Edits to a nanobody modelled against DNA polymerase III subunit chi

The target was the chi subunit of DNA polymerase III from Rhodocyclales, or possibly one domain of it: MTEVNCYHDQPDRLTQAVRLAALAWERRKPITFFIPDPARAEAFDKALWANDPLSFIPHCHSNSAEADRTLIIITDNLDVVQQDELLVNLADEVPAGFARYQRLFEIVTRHDDDKATARERMAFYKDRGYPITYRKSN

The starting binder was a nanobody of 117 residues: QVQLQESGGGLVQPGGSLRLSCAASGSLSGILFMGWYRQAPGKQREPVAISTSDGSTFYAEPVKGRFTISRDNAQNKVYLQMNSLKPEDTAVYYCWLIDRRTGRLSWGQGTQVTVSS

Co-folded model of the target and the binder:
Amino acid sequence: MTEVNCYHDQPDRLTQAVRLAALAWERRKPITFFIPDPARAEAFDKALWANDPLSFIPHCHSNSAEADRTLIIITDNLDVVQQDELLVNLADEVPAGFARYQRLFEIVTRHDDDKATARERMAFYKDRGYPITYRKSN
Amino acid sequence: QVQLQESGGGLVQPGGSLRLSCAASGSLSGILFMGWYRQAPGKQREPVAISTSDGSTFYAEPVKGRFTISRDNAQNKVYLQMNSLKPEDTAVYYCWLIDRRTGRLSWGQGTQVTVSS
Repeated sequence: MTEVNCYHDQPDRLTQAVRLAALAWERRKPITFFIPDPARAEAFDKALWANDPLSFIPHCHSNSAEADRTLIIITDNLDVVQQDELLVNLADEVPAGFARYQRLFEIVTRHDDDKATARERMAFYKDRGYPITYRKSN
Repeated sequence: QVQLQESGGGLVQPGGSLRLSCAASGSLSGILFMGWYRQAPGKQREPVAISTSDGSTFYAEPVKGRFTISRDNAQNKVYLQMNSLKPEDTAVYYCWLIDRRTGRLSWGQGTQVTVSS
């Protein structure tokens, strides 16, 4: 059953997402980033490039020819991704198809509108009996 | 929602300097990352410089030591100081930023820089 890890009280979602990408790359673990909003996906791509000394973290979109060989995958559709270990949600909705992953990371900021949508997602996981671990920032 | 306007481009001789500015307006909650890209005629956009929220800066190899990015968070402005300009620096320069709250990237309209004798 998918384990939900919730990073709460974050100043923004992107910084923690980049940290998770860097950790996964360091440990050579496959990780999927669900980012259906193109502007958020582009921002994440730019932030990975700027993450020195972790620059050159290899990544690609799920529609790339290199997706089968790439540890860090960005996608708007989990159905086309072969990975099943680590998932990071950067959408405002529950990712369709999340349940095949071993672990799902949720990132919740201090902003009220983000907390409101995050409460709905966390309630969804809780109501269906998914184990939830809450993590403090830093 | 967030609108970016570049200024300060123009024609300059090789070895000269320009200072580009980028002003952000609209519904911006804060700047997480910001930077500059450029696009030469017939080429792909390429990165130039990035400034992160913690004050770190990163530069593409062709511009290291010649270009300096800076920011004014109080005025929501980004600057690119370009020194020792070369003909290969000729391009349209675009600023971009990432809104801290939404995590969304926005692009500016671009400003032309031409380095020619």

The site centred on a largely helical stretch of the target from Ala39 to Ala50, with Leu14 alongside and Asp12, Asp37 and Asp113 nearby. The nanobody met it with its three binding loops, CDR1 to CDR3, and part of its framework. Residues are numbered sequentially along each chain, not by an antibody scheme. Nothing was measured in the laboratory; all structures and effects on binding came from a model.

The first design changed phenylalanine 33 to leucine in CDR1 and arginine 101 to serine in CDR3. Phe33 had rested on the target's Ala47, while Arg101 had lain against His111 and formed a salt bridge with Asp113. The pair was predicted to be very harmful, and the starting design was kept. The variant could not be placed reliably on the target. Losing an aromatic ring, a charge pair or both may have been responsible.

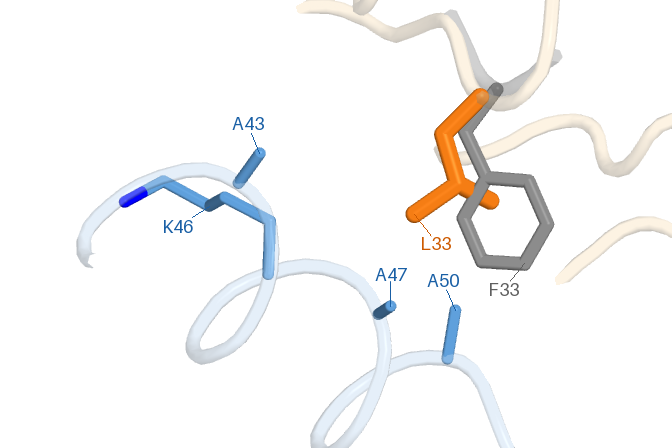
Phenylalanine 33 to leucine, overlaid on the earlier pose near Ala43, Lys46, Ala47 and Ala50, with the old side chain gray, the new one orange and target residues blue. Here and below, any dashes link polar atoms that lie close in one sampled model; the discussion ignores those that don't recur across predictions.

The next design changed methionine 34 to alanine in CDR1, where the methionine had made no lasting contact with the target. Computed binding went up, and this became the best design so far. Ala34 stayed clear of the target too, so the contacts did not explain the gain. This position usually faces into a nanobody's core, and a smaller residue may have let the loop settle differently.

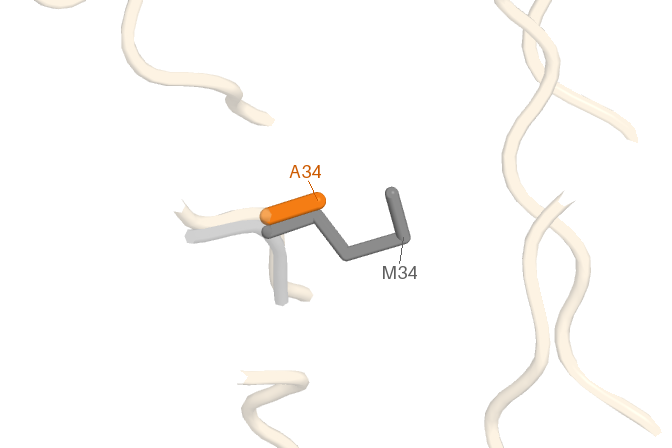
Methionine 34 to alanine, with no target residue near enough to draw.

In CDR2, threonine 52 to serine was combined with phenylalanine 58 to tyrosine. Thr52 had only grazed the target's Ala50, and Phe58 had rested against Ala50 and Pro53. The design scored below the best so far and was set aside. Ser52 still grazed Ala50, while Tyr58 kept Pro53 but exchanged Ala50 for Trp49. Its hydroxyl gained no hydrogen bond to the target, which may have left an added polar group uncompensated, though either edit could have caused the decline.

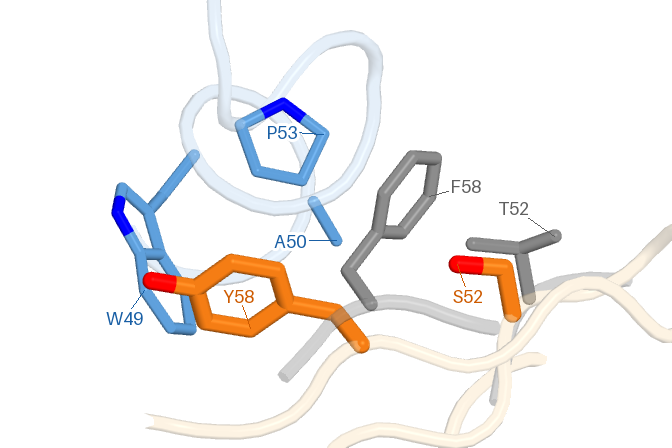
Phenylalanine 58 to tyrosine and threonine 52 to serine, beside the target's Trp49, Ala50 and Pro53.

Another design changed leucine 32 to threonine in CDR1 and arginine 104 to leucine in CDR3. Leu32 had touched the target's Asp12 and Leu14; Arg104 had lain along Asp37 and Ala39, forming a salt bridge with the aspartate. Computed binding fell sharply, and both edits were dropped. No dependable binding pose emerged. Leucine cannot pair with a carboxylate and threonine offers less nonpolar surface than leucine, so both edits plausibly contributed.

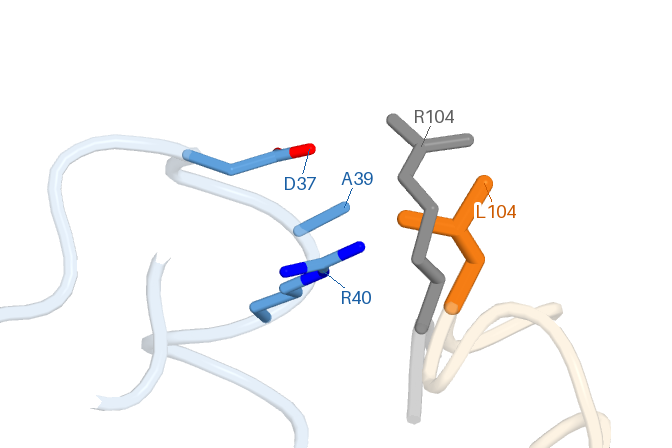
Arginine 104 to leucine, with the target's Asp37, Ala39 and Arg40.

Leucine 32 to glutamine was then paired with leucine 105 to alanine. Leu32 had covered Asp12 and Leu14 of the target. Leu105, in CDR3, had nestled against Glu42, Ala43 and Lys46, with a hydrogen bond between its backbone and that of Ala39. These edits were predicted to impair binding severely and were discarded. The model found no convincing arrangement of the complex, perhaps because one nonpolar contact had been made polar and the other cut short.

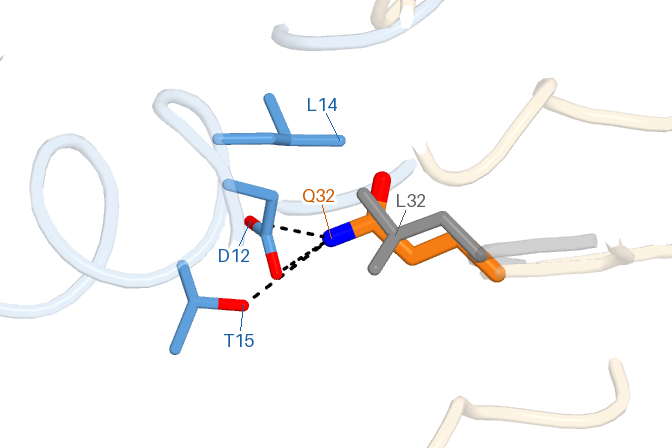
Leucine 32 to glutamine, near the target's Asp12, Leu14 and Thr15.

Leucine 105 to tyrosine was tried alone, at the position that held the target's Ala39 backbone and touched Glu42, Ala43 and Lys46. It scored far below the best design so far, which kept its leucine. Tyr105 retained all of those contacts, but elsewhere the binder's Arg100 lost its salt bridge with Asp12, and framework Trp107 lost its hydrogen bond and packing with Glu42. The larger ring may have fitted only by displacing other parts of the interface.

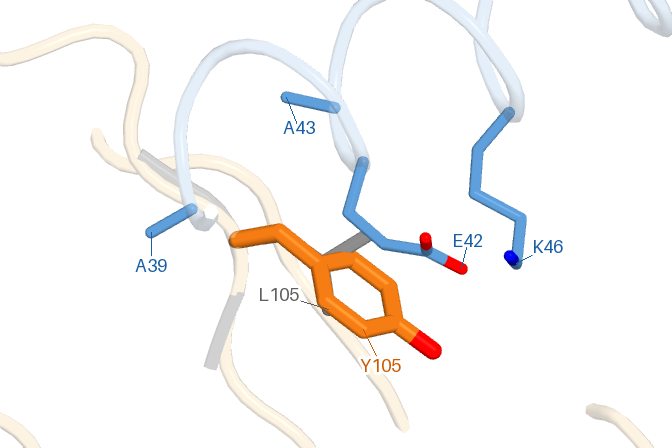
Leucine 105 to tyrosine, against the target's Ala39, Glu42, Ala43 and Lys46.

The following design changed arginine 104 to lysine. The arginine had touched the target's Asp37 and Ala39 and paired with the charge of Asp37. The edit was predicted to be harmful and was not kept. Lys104 preserved the salt bridge and the Ala39 contact but no longer lay against Asp37. Charge was apparently only part of the requirement, with arginine's broad, flat guanidinium group supplying useful surface as well.

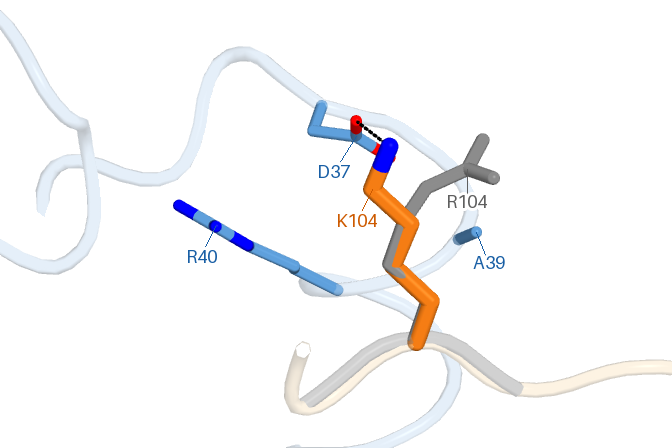
Arginine 104 to lysine, beside the target's Asp37, Ala39 and Arg40.

Arginine 101 to asparagine came together with leucine 105 to histidine. Arg101 had engaged the target's His111 and Asp113, and Leu105 the helix from Ala39 to Lys46. Computed binding dropped steeply, leaving the best design so far unchanged. The position of the nanobody became uncertain. Asparagine removed a positive charge and histidine put a polar ring in a nonpolar residue's place, but their effects could not be separated.

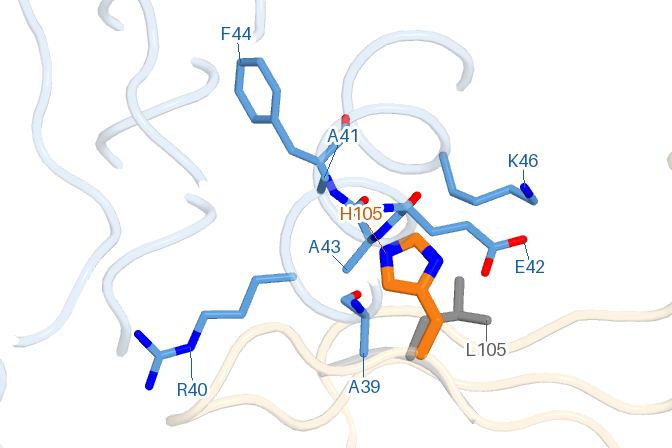
Leucine 105 to histidine, overlaid on the earlier pose beside target residues Ala39 to Phe44 and Lys46.

Arginine 104 to glutamine was made as a single edit, replacing the side chain that had bridged to the target's Asp37 and touched Ala39. It was predicted to impair binding greatly and was dropped. Gln104 kept Ala39 and formed a hydrogen bond with Asp37, while the binder's Phe58 lost contact with Ala50. A neutral hydrogen bond seemed a poor substitute for the salt bridge, consistent with the smaller predicted loss for lysine.

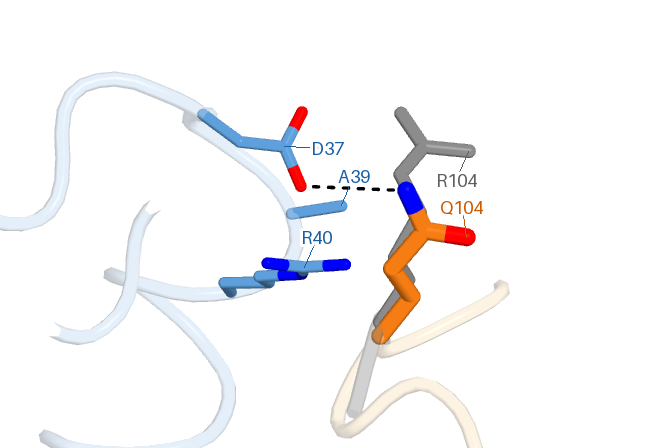
Arginine 104 to glutamine, with the target's Asp37, Ala39 and Arg40.

The next design changed isoleucine 50 to valine in CDR2 and threonine 102 to glutamate in CDR3. Ile50 had sat against the target's Trp49 and Ala50, and Thr102 had made a backbone hydrogen bond to Arg40. Computed binding went down, and neither edit was carried forward. Glu102 kept that bond and added a salt bridge with Arg40, but the shorter Val50 reached only Trp49. The binder's Phe58 also left Ala50, and Arg104 no longer packed against Asp37. The lost packing may have outweighed the new charge pair.

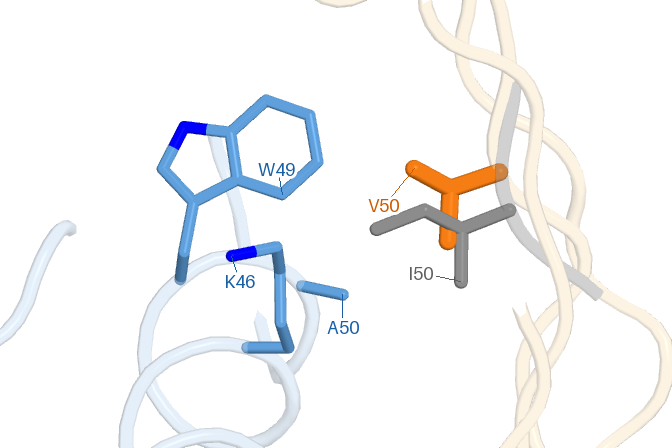
Isoleucine 50 to valine, near the target's Lys46, Trp49 and Ala50.

Within CDR3, isoleucine 98 to glycine was combined with arginine 100 to lysine. Ile98 had touched the target's Leu14 and Ala43, and Arg100 had formed a salt bridge with Asp12. The design scored far below the best so far and was rejected. No trustworthy pose was obtained. Glycine removes a nonpolar side chain and loosens the backbone, making it the likelier cause, although it was not tested alone.

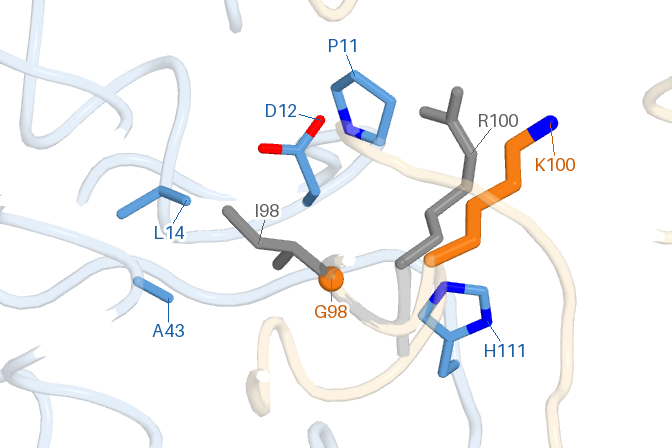
Arginine 100 to lysine and isoleucine 98 to glycine, overlaid on the earlier pose with the target's Pro11, Asp12, Leu14, Ala43 and His111.

Phenylalanine 33 to tryptophan was tried with leucine 105 to isoleucine. Phe33 had rested on the target's Ala47 and Ala50, and Leu105 on Glu42, Ala43 and Lys46, with its backbone bonded to Ala39. The combination was predicted to be highly harmful and was not adopted. The model could not settle on a binding mode. The larger indole or isoleucine's branch near the backbone may have fitted poorly against the helical surface.

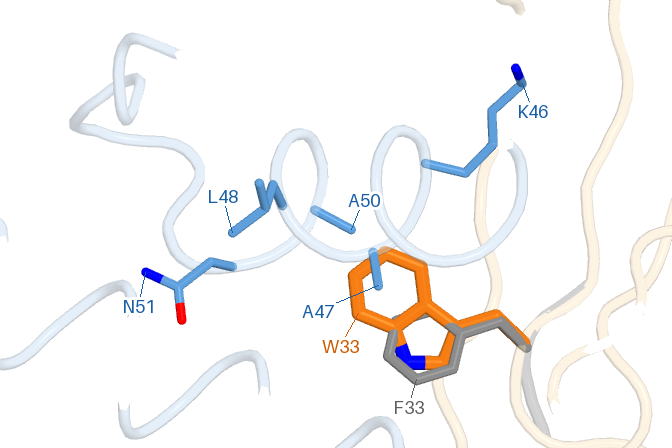
Phenylalanine 33 to tryptophan, overlaid on the earlier pose near the target's Lys46, Ala47, Leu48, Ala50 and Asn51.

A further design changed glycine 30 to serine in CDR1 and phenylalanine 58 to lysine in CDR2. Gly30 had no persistent target contact, whereas Phe58 had touched Ala50 and Pro53. The edits were predicted to improve binding, and joined Ala34 in the best design so far. Lys58 lay against the target's Trp49 and hydrogen bonded to its backbone, and the binder's Arg100 gained packing against Asp12. Ser30 remained off the interface. Lysine's flexible reach to a backbone oxygen offered one explanation, though serine may have helped by shaping CDR1.

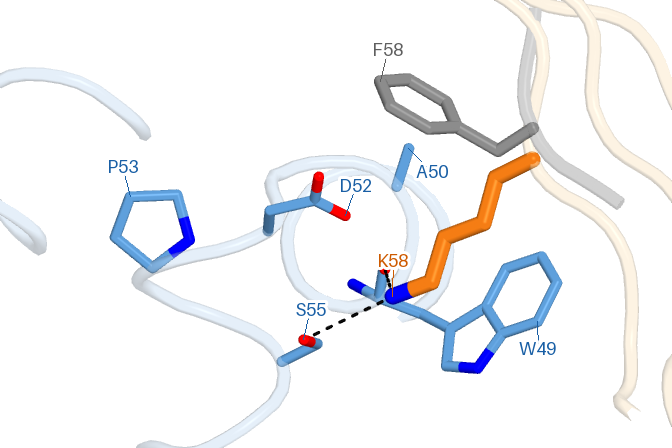
Phenylalanine 58 to lysine, with the target's Trp49, Ala50, Asp52, Pro53 and Ser55.

Arginine 100 to alanine was then paired with arginine 101 to serine. These CDR3 neighbours had formed salt bridges with the target's Asp12 and Asp113, respectively, and had packed against Asp12 and His111. Computed binding went down, so both arginines stayed. Ala100 merely brushed Pro11, Asp12 and His111, while Ser101 kept only His111. Removing positive charge opposite this acidic patch was the probable cost.

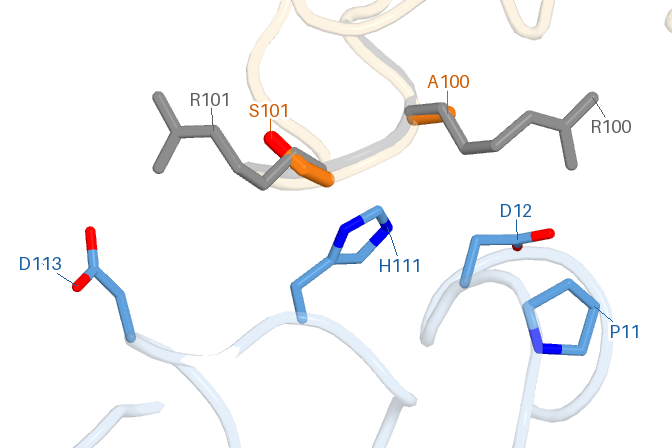
Arginine 100 to alanine and arginine 101 to serine, near the target's Pro11, Asp12, His111 and Asp113.

Arginine 101 to serine was also combined with glycine 103 to aspartate in CDR3. Arg101 had contacted the target's His111 and Asp113, while Gly103 had lightly touched Ala39, Arg40 and Ala43. The pair was predicted to impair binding and was left out. Ser101 again kept His111 without the salt bridge. Asp103 reached Arg13 and Leu14 but came close to the like charge of Asp12, against which the binder's Arg100 stopped packing. Repulsion may have compounded the lost attraction.

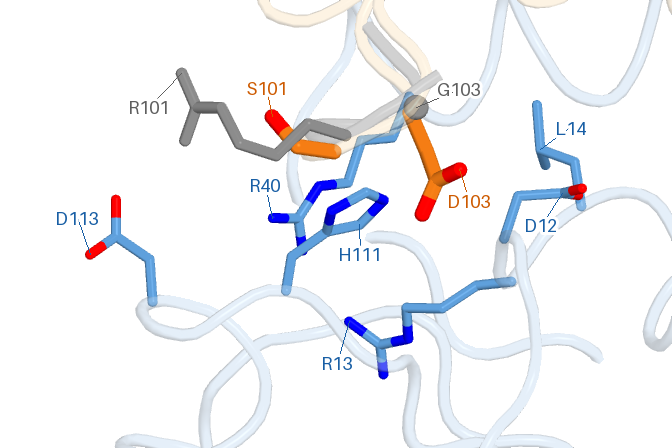
Glycine 103 to aspartate and arginine 101 to serine, with the target's Asp12, Arg13, Leu14, Arg40, His111 and Asp113.

Another design changed phenylalanine 33 to tyrosine and, in CDR3, tryptophan 96 to phenylalanine. Phe33 had covered the target's Ala47 and Ala50, and Trp96 had leaned on Lys46. It scored above the best design so far, and both edits were kept. Tyr33 retained the alanine contacts, reached Leu14 and hydrogen bonded to Asn51, while Phe96 still touched Lys46. Adding a hydroxyl without giving up the six-membered ring plausibly helped, but a contribution from the smaller Phe96 could not be excluded.

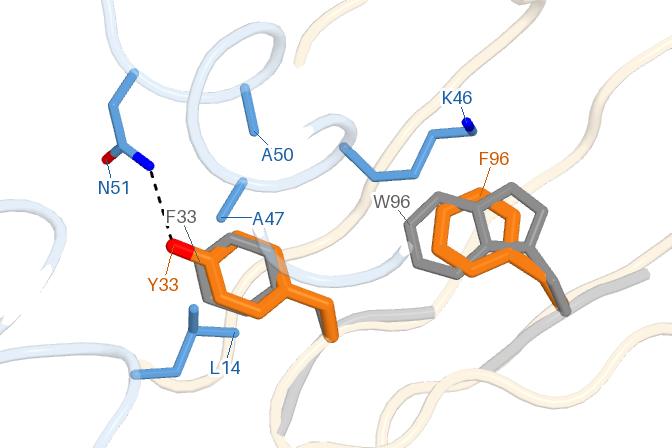
Phenylalanine 33 to tyrosine and tryptophan 96 to phenylalanine, beside the target's Leu14, Lys46, Ala47, Ala50 and Asn51.

That design was the best overall and scored far above the start. It carried Ser30, Tyr33, Ala34, Lys58 and Phe96. Its interface was modelled with confidence, and in it Lys58 also touched the target's Ala50, formed a salt bridge with Asp52 and hydrogen bonded to Ser55. Its sequence was: QVQLQESGGGLVQPGGSLRLSCAASGSLSSILYAGWYRQAPGKQREPVAISTSDGSTKYAEPVKGRFTISRDNAQNKVYLQMNSLKPEDTAVYYCFLIDRRTGRLSWGQGTQVTVSS

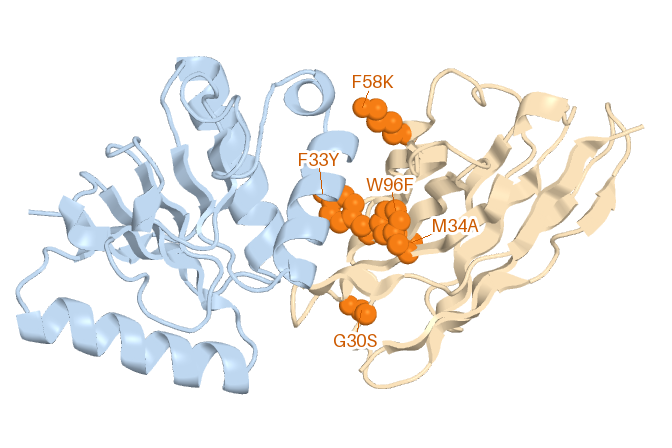
The final complex, with the target pale blue, the binder pale orange and side chains that differ from the start as orange spheres.

Overall, the predictions favored a closely fitted nonpolar centre with positive charges around it. The binder's Leu32, Ile50, Ile98 and Leu105 covered the target's Leu14 and helical face, while Tyr37, Pro47, Phe96 and Trp107 added packing on Glu42, Lys46 and Trp49. Arginines at binder positions 100, 101 and 104 met Asp12, Asp113 and Asp37. Single edits supported arginine at 104, leucine over tyrosine at 105, and alanine over methionine at 34, away from the interface. Paired edits, with less certainty, favored tyrosine at 33 and lysine at 58, both of which combined packing with hydrogen bonding. The predictions argued against removing the CDR3 arginines, placing an acid near Asp12, shortening the central nonpolar side chains, or putting a bulky ring at 105.